The target was human Mucin-6 (MUC6).

Target sequence: GHCSLEGGSFVTTFDARPYRFHGTCTYILLQSPQLPEDGALMAVYDKSGVSHSETSLVAVVYLSRQDKIVISQDEVVTNNGEAKWLPYKTRNITVFRQTSTHLQMATSFGLELVVQLRPIFQAYVTVGPQFRGQTRGLCGNFNGDTTDDFTTSMGIAEGTASLFVDSWRAGNCPAALERETDPCS

Starting minibinder: GSEELFERAKELIDRAIEAARRGDFEEAKRLLDEAFKLIEEAARRGLDEELIEALRYAAKLVREGIEAGNPKLIRVAKWILMVVYWEVERR

A model of the two together, with the target as the first chain:
């Protein structure tokens, strides 16, 4: 299964359902019982230009009981708050530079993350077949049916991306994206 | 309460990050010292170990960023705080 985070907050789910949103929050991208130790993959979005409605991916975070790996648009990789030189390896996770513009996080539990650092910070999530029907979050539920990929954190299938994305926020977020960033306001 | 100590520690680290970004390293160090005290008090009261450890690491990164003159470490500390906010909501 493949999920992508591209350009101006564009997402394509594991079931190939595309959508776009605007937000300056941390969102749960993927949760699954197949991820060890309560693992979750999260995506951090922030303002990306002079327009107050434009947002883009600025970091990807893998969080579990043992690891808090952050891969940021500044090309810095940390685990549990400590900056790491690449290649970086834990028991189950290896983070390495795939090319001059791409980093890869490979795992023993069927999750693979590729992060494009340049020219635009983008992320590509790949999960093995054991994840089929067992995922939650912005990447959808991986059940082969696009009609319920917008399932909220409460288990409700929504018809719009905005309600779905909002339900997967992690923590308190800044005021709405339409807030003006004009210096005169 | 002990939840109040945790929230105050998060706030102090966030303020220290902003002070460090402005180059006000003396203020950043003062805020970090206070934050470490609150983090250790919250830990003694038995708050979630994983959340406490995350706050410790965020504060450590700000300090290391100041000492090394490395603003990237300070920026990573900010992202760790965002993860801590998510973890609170998750639990």
């Amino acid at each position: 299964g493949h999920c992508s985070l591209e350009g101006g907050s564009f997402v394509t789910t594991f079931d190939a359902r595309p959508y776009r949103f605007h937000g300056t929050c941390t969102y749960i991208l993927l949760q699954s019982p197949q991820l060890p130790e309560d693992g979750a993959l999260m995506a951090v979005y922030d303002k990306s230009g002079v327009s107050h409605s434009e947002t883009s991916l600025v970091a990807v975070v893998y969080l579990s009981r043992q690891d808090k790996i952050v891969i940021s648009q500044d090309e810095v990789v940390t685990n549990n708050g400590e900056a790491k030189w690449l290649p970086y390896k834990t028991r189950n996770i290896t983070v390495f530079r795939q090319t001059s513009t791409h980093l890869q996080m490979a795992t023993s539990f069927g999750l693979e993350l590729v992060v494009q650092l340049r020219p635009i910070f983008q992320a590509y999530v790949t999960v093995g077949p054991q994840f089929r029907g067992q995922t939650r979050g912005l990447c959808g539920n991986f059940n082969g049916d696009t009609t319920d990929d917008f399932t909220t954190s409460m288990g409700i299938a929504e018809g719009t991306a905005s309600l779905f994305v909002d339900s997967w926020r992690a923590g308190n977020c800044p005021a709405a994206l339409e807030r003006e960033t004009d210096p005169c306001s | 309460g002990s939840e109040e100590l945790f929230e105050r520690a998060k706030e102090l680290i966030d303020r220290a990050i902003e002070a460090a970004r402005r180059g006000d390293f003396e203020e950043a160090k003062r805020l970090l010292d206070e934050a470490f005290k609150l983090i250790e008090e919250a830990a003694r009261r038995g708050l979630d170990e994983e959340l406490i450890e995350a706050l410790r690491y965020a504060a450590k990164l700000v300090r290391e960023g100041i000492e090394a003159g490395n603003p990237k470490l300070i920026r990573v500390a900010k992202w760790i705080l965002m993860v801590v906010y998510w973890e609170v909501e998750r639990r």

Nothing here comes from a binding experiment; every structure and outcome is a prediction.

## Design 1: Y57W/I80L/E89K

With Y57W/I80L/E89K in place, the target was predicted to be engaged as poorly as by the starting binder, the initial reference. The substitutions enlarged an aromatic ring in helix 3 and, in helix 4, reshaped an aliphatic side chain and reversed a charge. Neither binder could be placed reliably on the target, and the reference stayed.

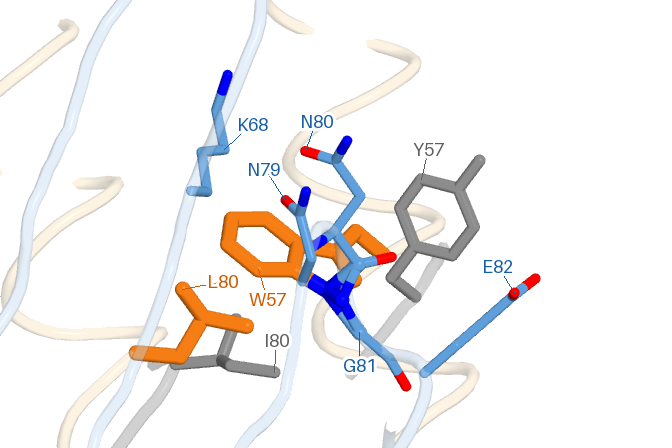
Y57W and I80L (old side chains gray, new orange), with target residues Lys68, Asn80 and Glu82 in blue. Each close-up shows one of several predicted models, with close polar atoms joined by dashes; the text counts only contacts that most of the models share.

## Design 2: E50W/W79Y/R90K

The E50W/W79Y/R90K substitutions left modelled engagement as weak as the reference's. Helix 3 traded an acid for a bulky aromatic, while helix 4 received a smaller ring and a different base. No clear binding mode emerged, and the set was dropped.

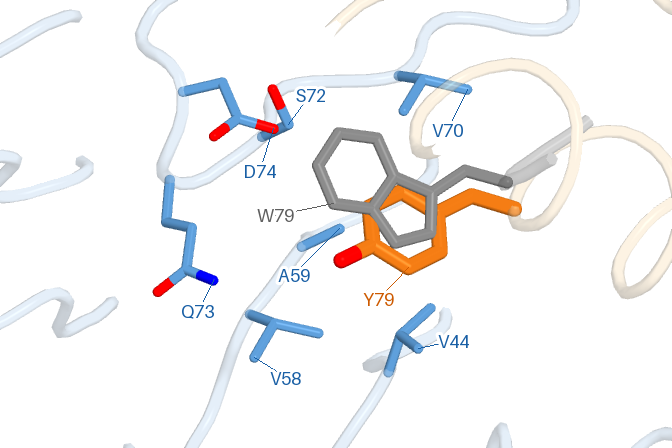
W79Y, with target residues Val44, Val58, Ala59 and Val70.

## Design 3: I80F/Y85W/E89D

The I80F/Y85W/E89D variant's predicted affinity stayed at the reference's low level. Adding aromatic bulk and shortening an acid on helix 4 gave no dependable contacts to interpret, and nothing was kept.

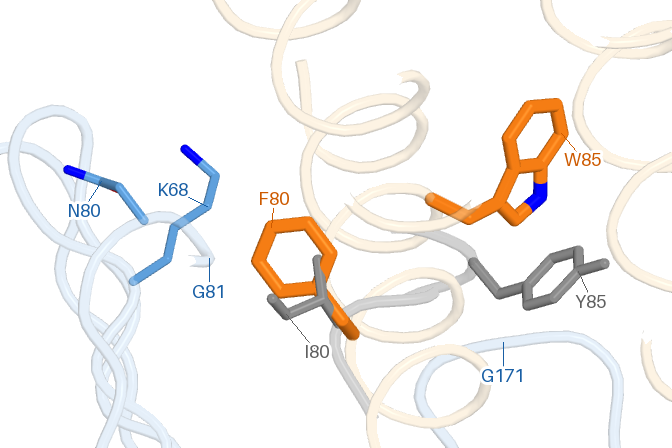
I80F and Y85W, with target residues Lys68, Asn80, Gly81 and Gly171.

## Design 4: E50D/Y57W/V76I/W79Y/V83I

With E50D/Y57W/V76I/W79Y/V83I in place, computed engagement was as poor as the reference's. Among these changes to helices 3 and 4, binder positions 76 and 83 each gained a little hydrophobic bulk, but the placement remained uncertain. This design nevertheless became the reference, carrying all five substitutions forward.

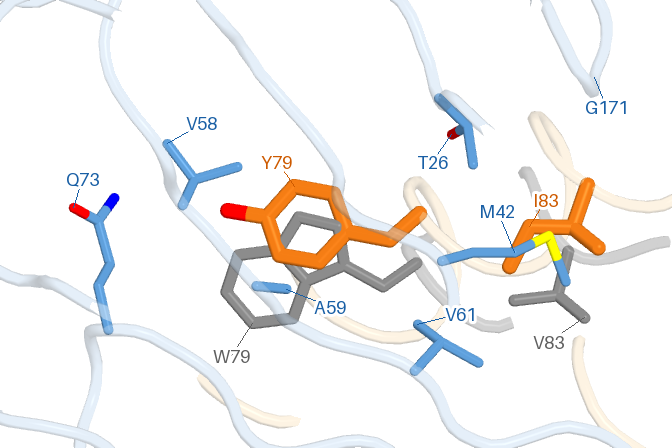
W79Y and V83I, with target residues Thr26, Met42, Val58 and Val61.

## Design 5: A77V/M82T

The effect of A77V/M82T, both in helix 4, was to improve predicted engagement over the reference. The binder now had a credible position on the target. Yet its Val77 made no consistent contact, and its Thr82 only grazed the target loop at Ala170, Gly171 and Asn172.

These contacts hardly explain the gain. Removing the long methionine may have let the helix settle closer, but neither substitution was tested alone. Both went into the new reference.

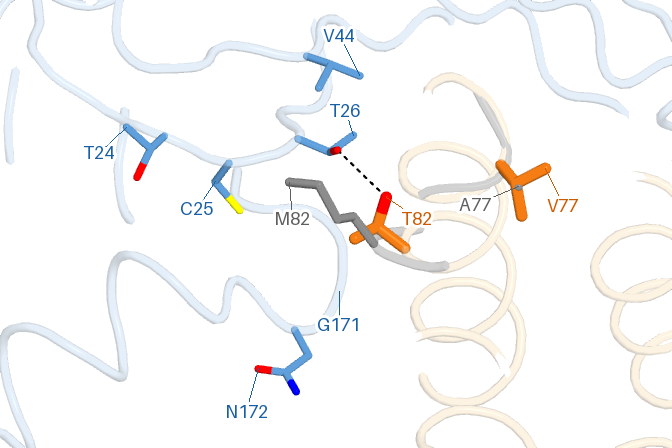
M82T and A77V, with target residues Thr26, Val44, Gly171 and Asn172.

## Design 6: Y79W/I83V

The Y79W/I83V variant's predicted affinity sank below the reference's. Binder Tyr79 had rested against target Val44, and binder Ile83 against target Met42 and Leu63, all hydrophobic strand residues. Restoring the starting residues at both positions left no well-defined complex. This pair alone could not show whether the larger ring or the shorter aliphatic side chain was responsible, and it was discarded.

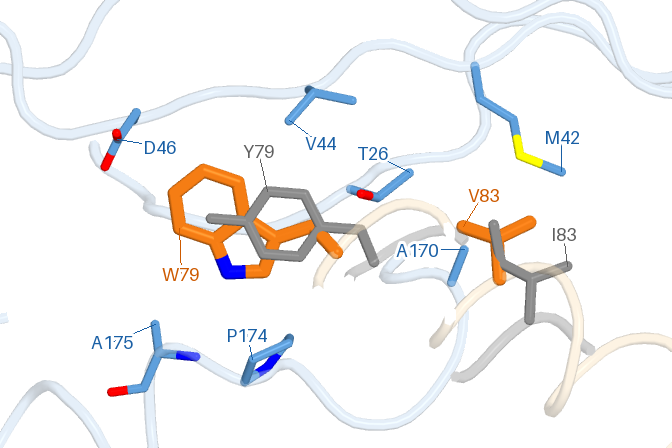
Y79W and I83V, with the old binder overlaid on the new pose and target residues Thr26, Met42, Val44 and Asp46 drawn.

## Design 7: I83R/W86L

With I83R/W86L in place, the target was predicted to be engaged less well than by the reference. Binder Ile83 had covered target Met42 and Leu63, while binder Trp86 lay against target Ile28, Ala170 and Gly171. The variant had no reliable placement. A charge on a greasy patch and the loss of a broad ring were both plausible causes, and neither substitution was kept.

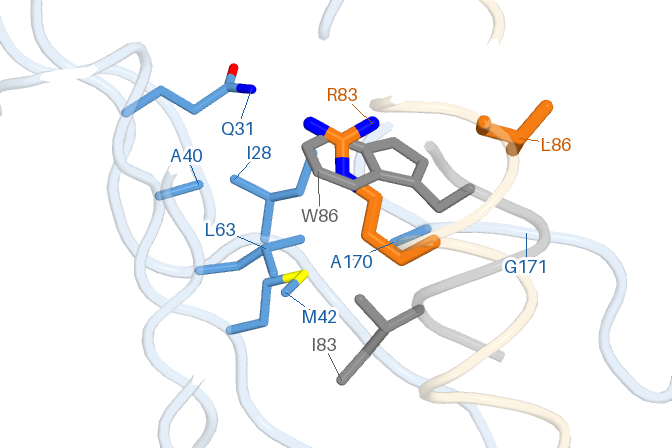
I83R and W86L, with target residues Ile28, Met42, Leu63 and Ala170.

## Design 8: I80L

The I80L substitution gave modelled engagement comparable to the reference's. Leucine leaned on target Val70, as isoleucine had. The binder shifted, its Arg21 and Lys60 forming salt bridges with target Glu180 and Glu82, respectively, and its Leu73 meeting target Ala83. These additions brought no net benefit, so binder Ile80 stayed.

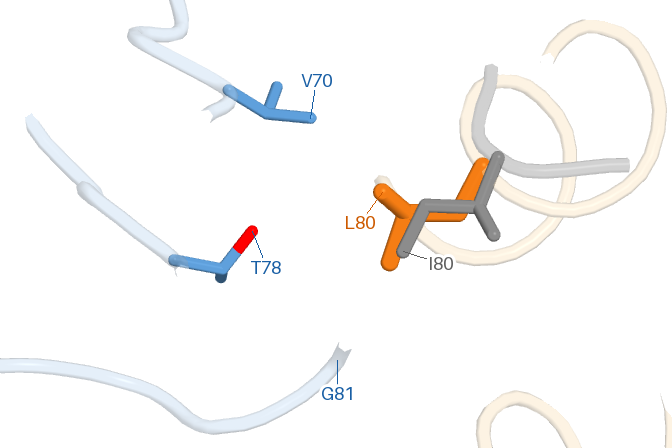
I80L, with target residues Val70, Thr78 and Gly81.

## Design 9: W57Y/Y79W

The W57Y/Y79W variant's predicted affinity rose far above the reference's. Where binder Tyr79 had reached only target Val44, Trp79 also covered Val58 and Ala59. The binder moved, bringing its Ile76 against target Thr78 and its Val84 against target Lys68. Binder position 57 remained peripheral: tryptophan had brushed target Asn79, and tyrosine brushed target Lys68 and Asn80.

The wider indole probably suited the hydrophobic strands better, although the two substitutions were not separated. Both restored starting residues, so their value evidently depended on the changes made in between. This design became the reference.

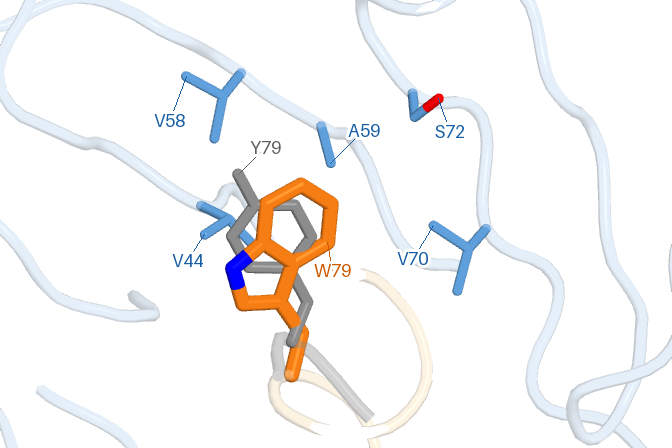
Y79W, with target residues Val44, Val58, Ala59 and Val70.

## Design 10: I83V

With I83V in place, computed engagement was far worse than the reference's. Binder Ile83 had nestled among target Thr26, Met42, Val61 and Leu63, whereas valine gave no trustworthy binding mode. One carbon shorter, it probably underfilled that patch, which could also account for design 6. Isoleucine was retained.

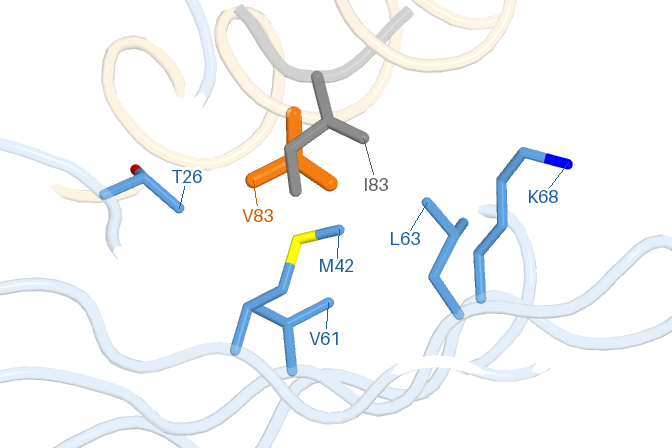
I83V, with target residues Thr26, Met42, Val61 and Leu63.

## Design 11: Y57A

The effect of Y57A was a large drop in predicted engagement relative to the reference. Binder Tyr57 had only skimmed target Lys68 and Asn80, yet with alanine the complex became uncertain. Such light contacts do not explain the loss. Since tyrosine and tryptophan had each allowed a defined complex, a large ring on helix 3 may have braced helix 4. The reference was unchanged.

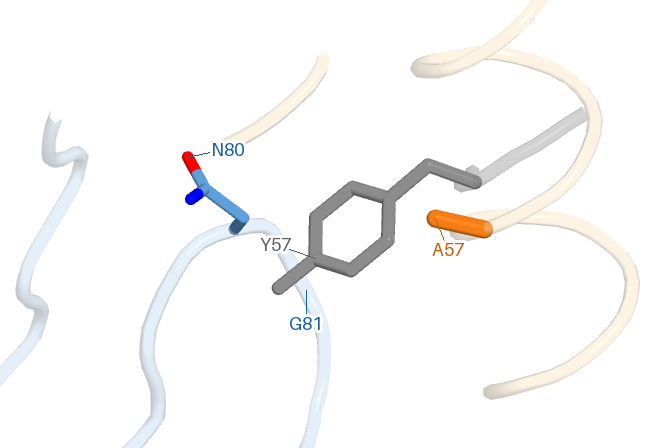
Y57A, with the old binder overlaid on the new pose and target residues Asn80 and Gly81 drawn.

## Design 12: K78R/E89D

The K78R/E89D variant's predicted affinity stayed about level with the reference's. Binder Lys78 had no lasting contact, while Arg78 hydrogen-bonded to the backbone of target Ala175 and lay against it and Ala176, though close to the like charge of target Arg179. Binder position 89 made no persistent contact with either acid.

Elsewhere, binder Glu18 formed a salt bridge with target Arg179, and binder Arg21 hydrogen-bonded to the backbone of target Ala176. However, binder Arg75 lost its salt bridge to target Asp46, and binder Ile83 and Glu87 left target Thr26 and Leu63, respectively. Gains and losses apparently cancelled, and the pair was not adopted.

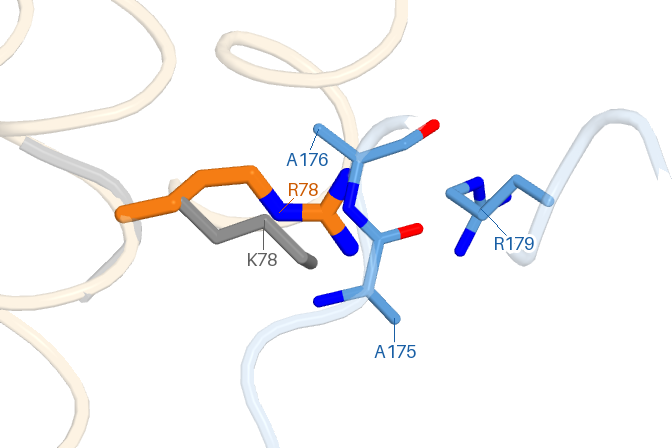
K78R, with target residues Ala175, Ala176 and Arg179.

## Design 13: K37E/I80L/T82V

With K37E/I80L/T82V in place, the target was predicted to be engaged far less well than by the reference. Binder Lys37, in helix 2, had made no regular contact, Ile80 had met target Val70, and Thr82 had grazed target Ala170 and Gly171. The variant could not be positioned with confidence and was dropped. I80L had been tolerated in an earlier background, which pointed tentatively to the other two substitutions.

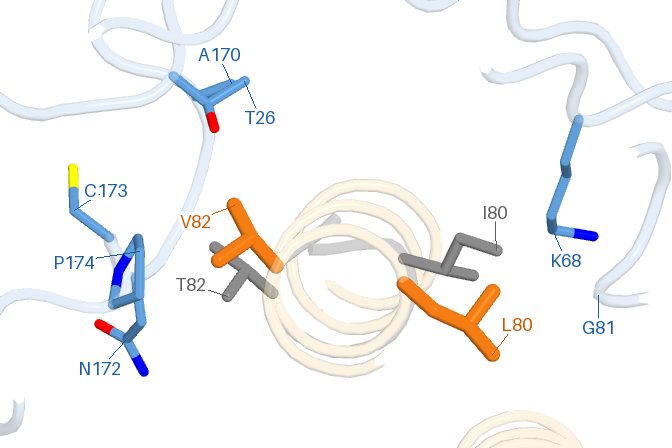
T82V and I80L, with target residues Thr26, Lys68, Ala170 and Asn172.

## Design 14: T82V

The T82V substitution alone sharply reduced modelled engagement relative to the reference. Binder Thr82's light touch on target Ala170 and Gly171 gave way to an ill-defined complex, so this change could have sufficed to sink design 13. Valine resembles threonine in shape but has a methyl in place of the hydroxyl. A small polar group may suit the loop's backbone, although no hydrogen bond was identified. Threonine stayed.

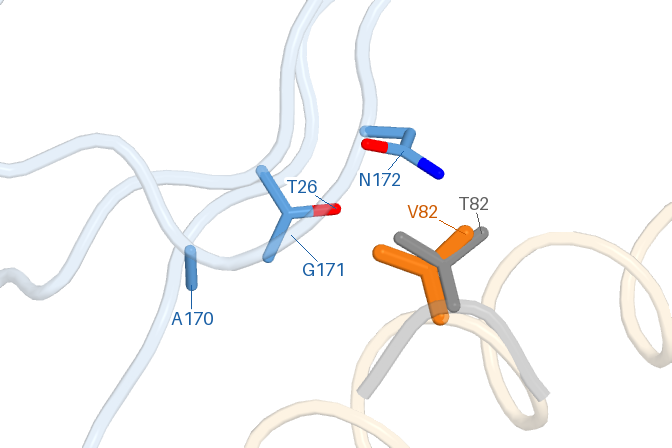
T82V, with target residues Thr26, Ala170, Gly171 and Asn172.

## What the predictions favored

The best was design 9, predicted to bind far better than the start, with moderate confidence in its interface. Its net substitutions were E50D/V76I/A77V/M82T/V83I.

Final sequence: GSEELFERAKELIDRAIEAARRGDFEEAKRLLDEAFKLIEEAARRGLDEDLIEALRYAAKLVREGIEAGNPKLIRIVKWILTIVYWEVERR

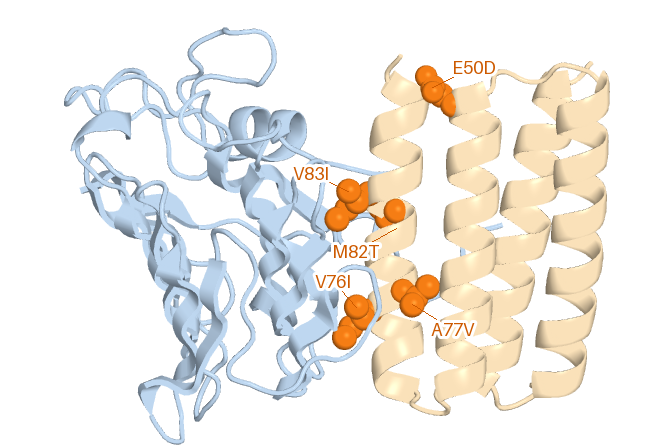
The final complex, with the target pale blue, the binder pale orange and side chains that differ from the start as orange spheres.

The predictions favored a hydrophobic face of helix 4 laid across the target's strands. At its center were binder Ile83, on target Thr26, Met42, Val61 and Leu63, and the broad ring of Trp79, on target Val44, Val58 and Ala59. Binder Trp86 covered target Ile28, Met42, Ala170 and Gly171, while binder Ile76 met target Val70, Ser72, Val76 and Thr78. Binder position 80 accepted isoleucine or, in the one background where it was tested alone, leucine. Around this core, binder Arg75 paired with target Asp46 and Asp74, and binder Glu87 with target Lys68, though neither was varied.

The models also preferred threonine at binder position 82 and an aromatic at 57, despite their slight contacts. They disfavored valine at 82 or 83, alanine at 57, and arginine at 83 combined with leucine at 86. Designs that added peripheral salt bridges showed no predicted gain.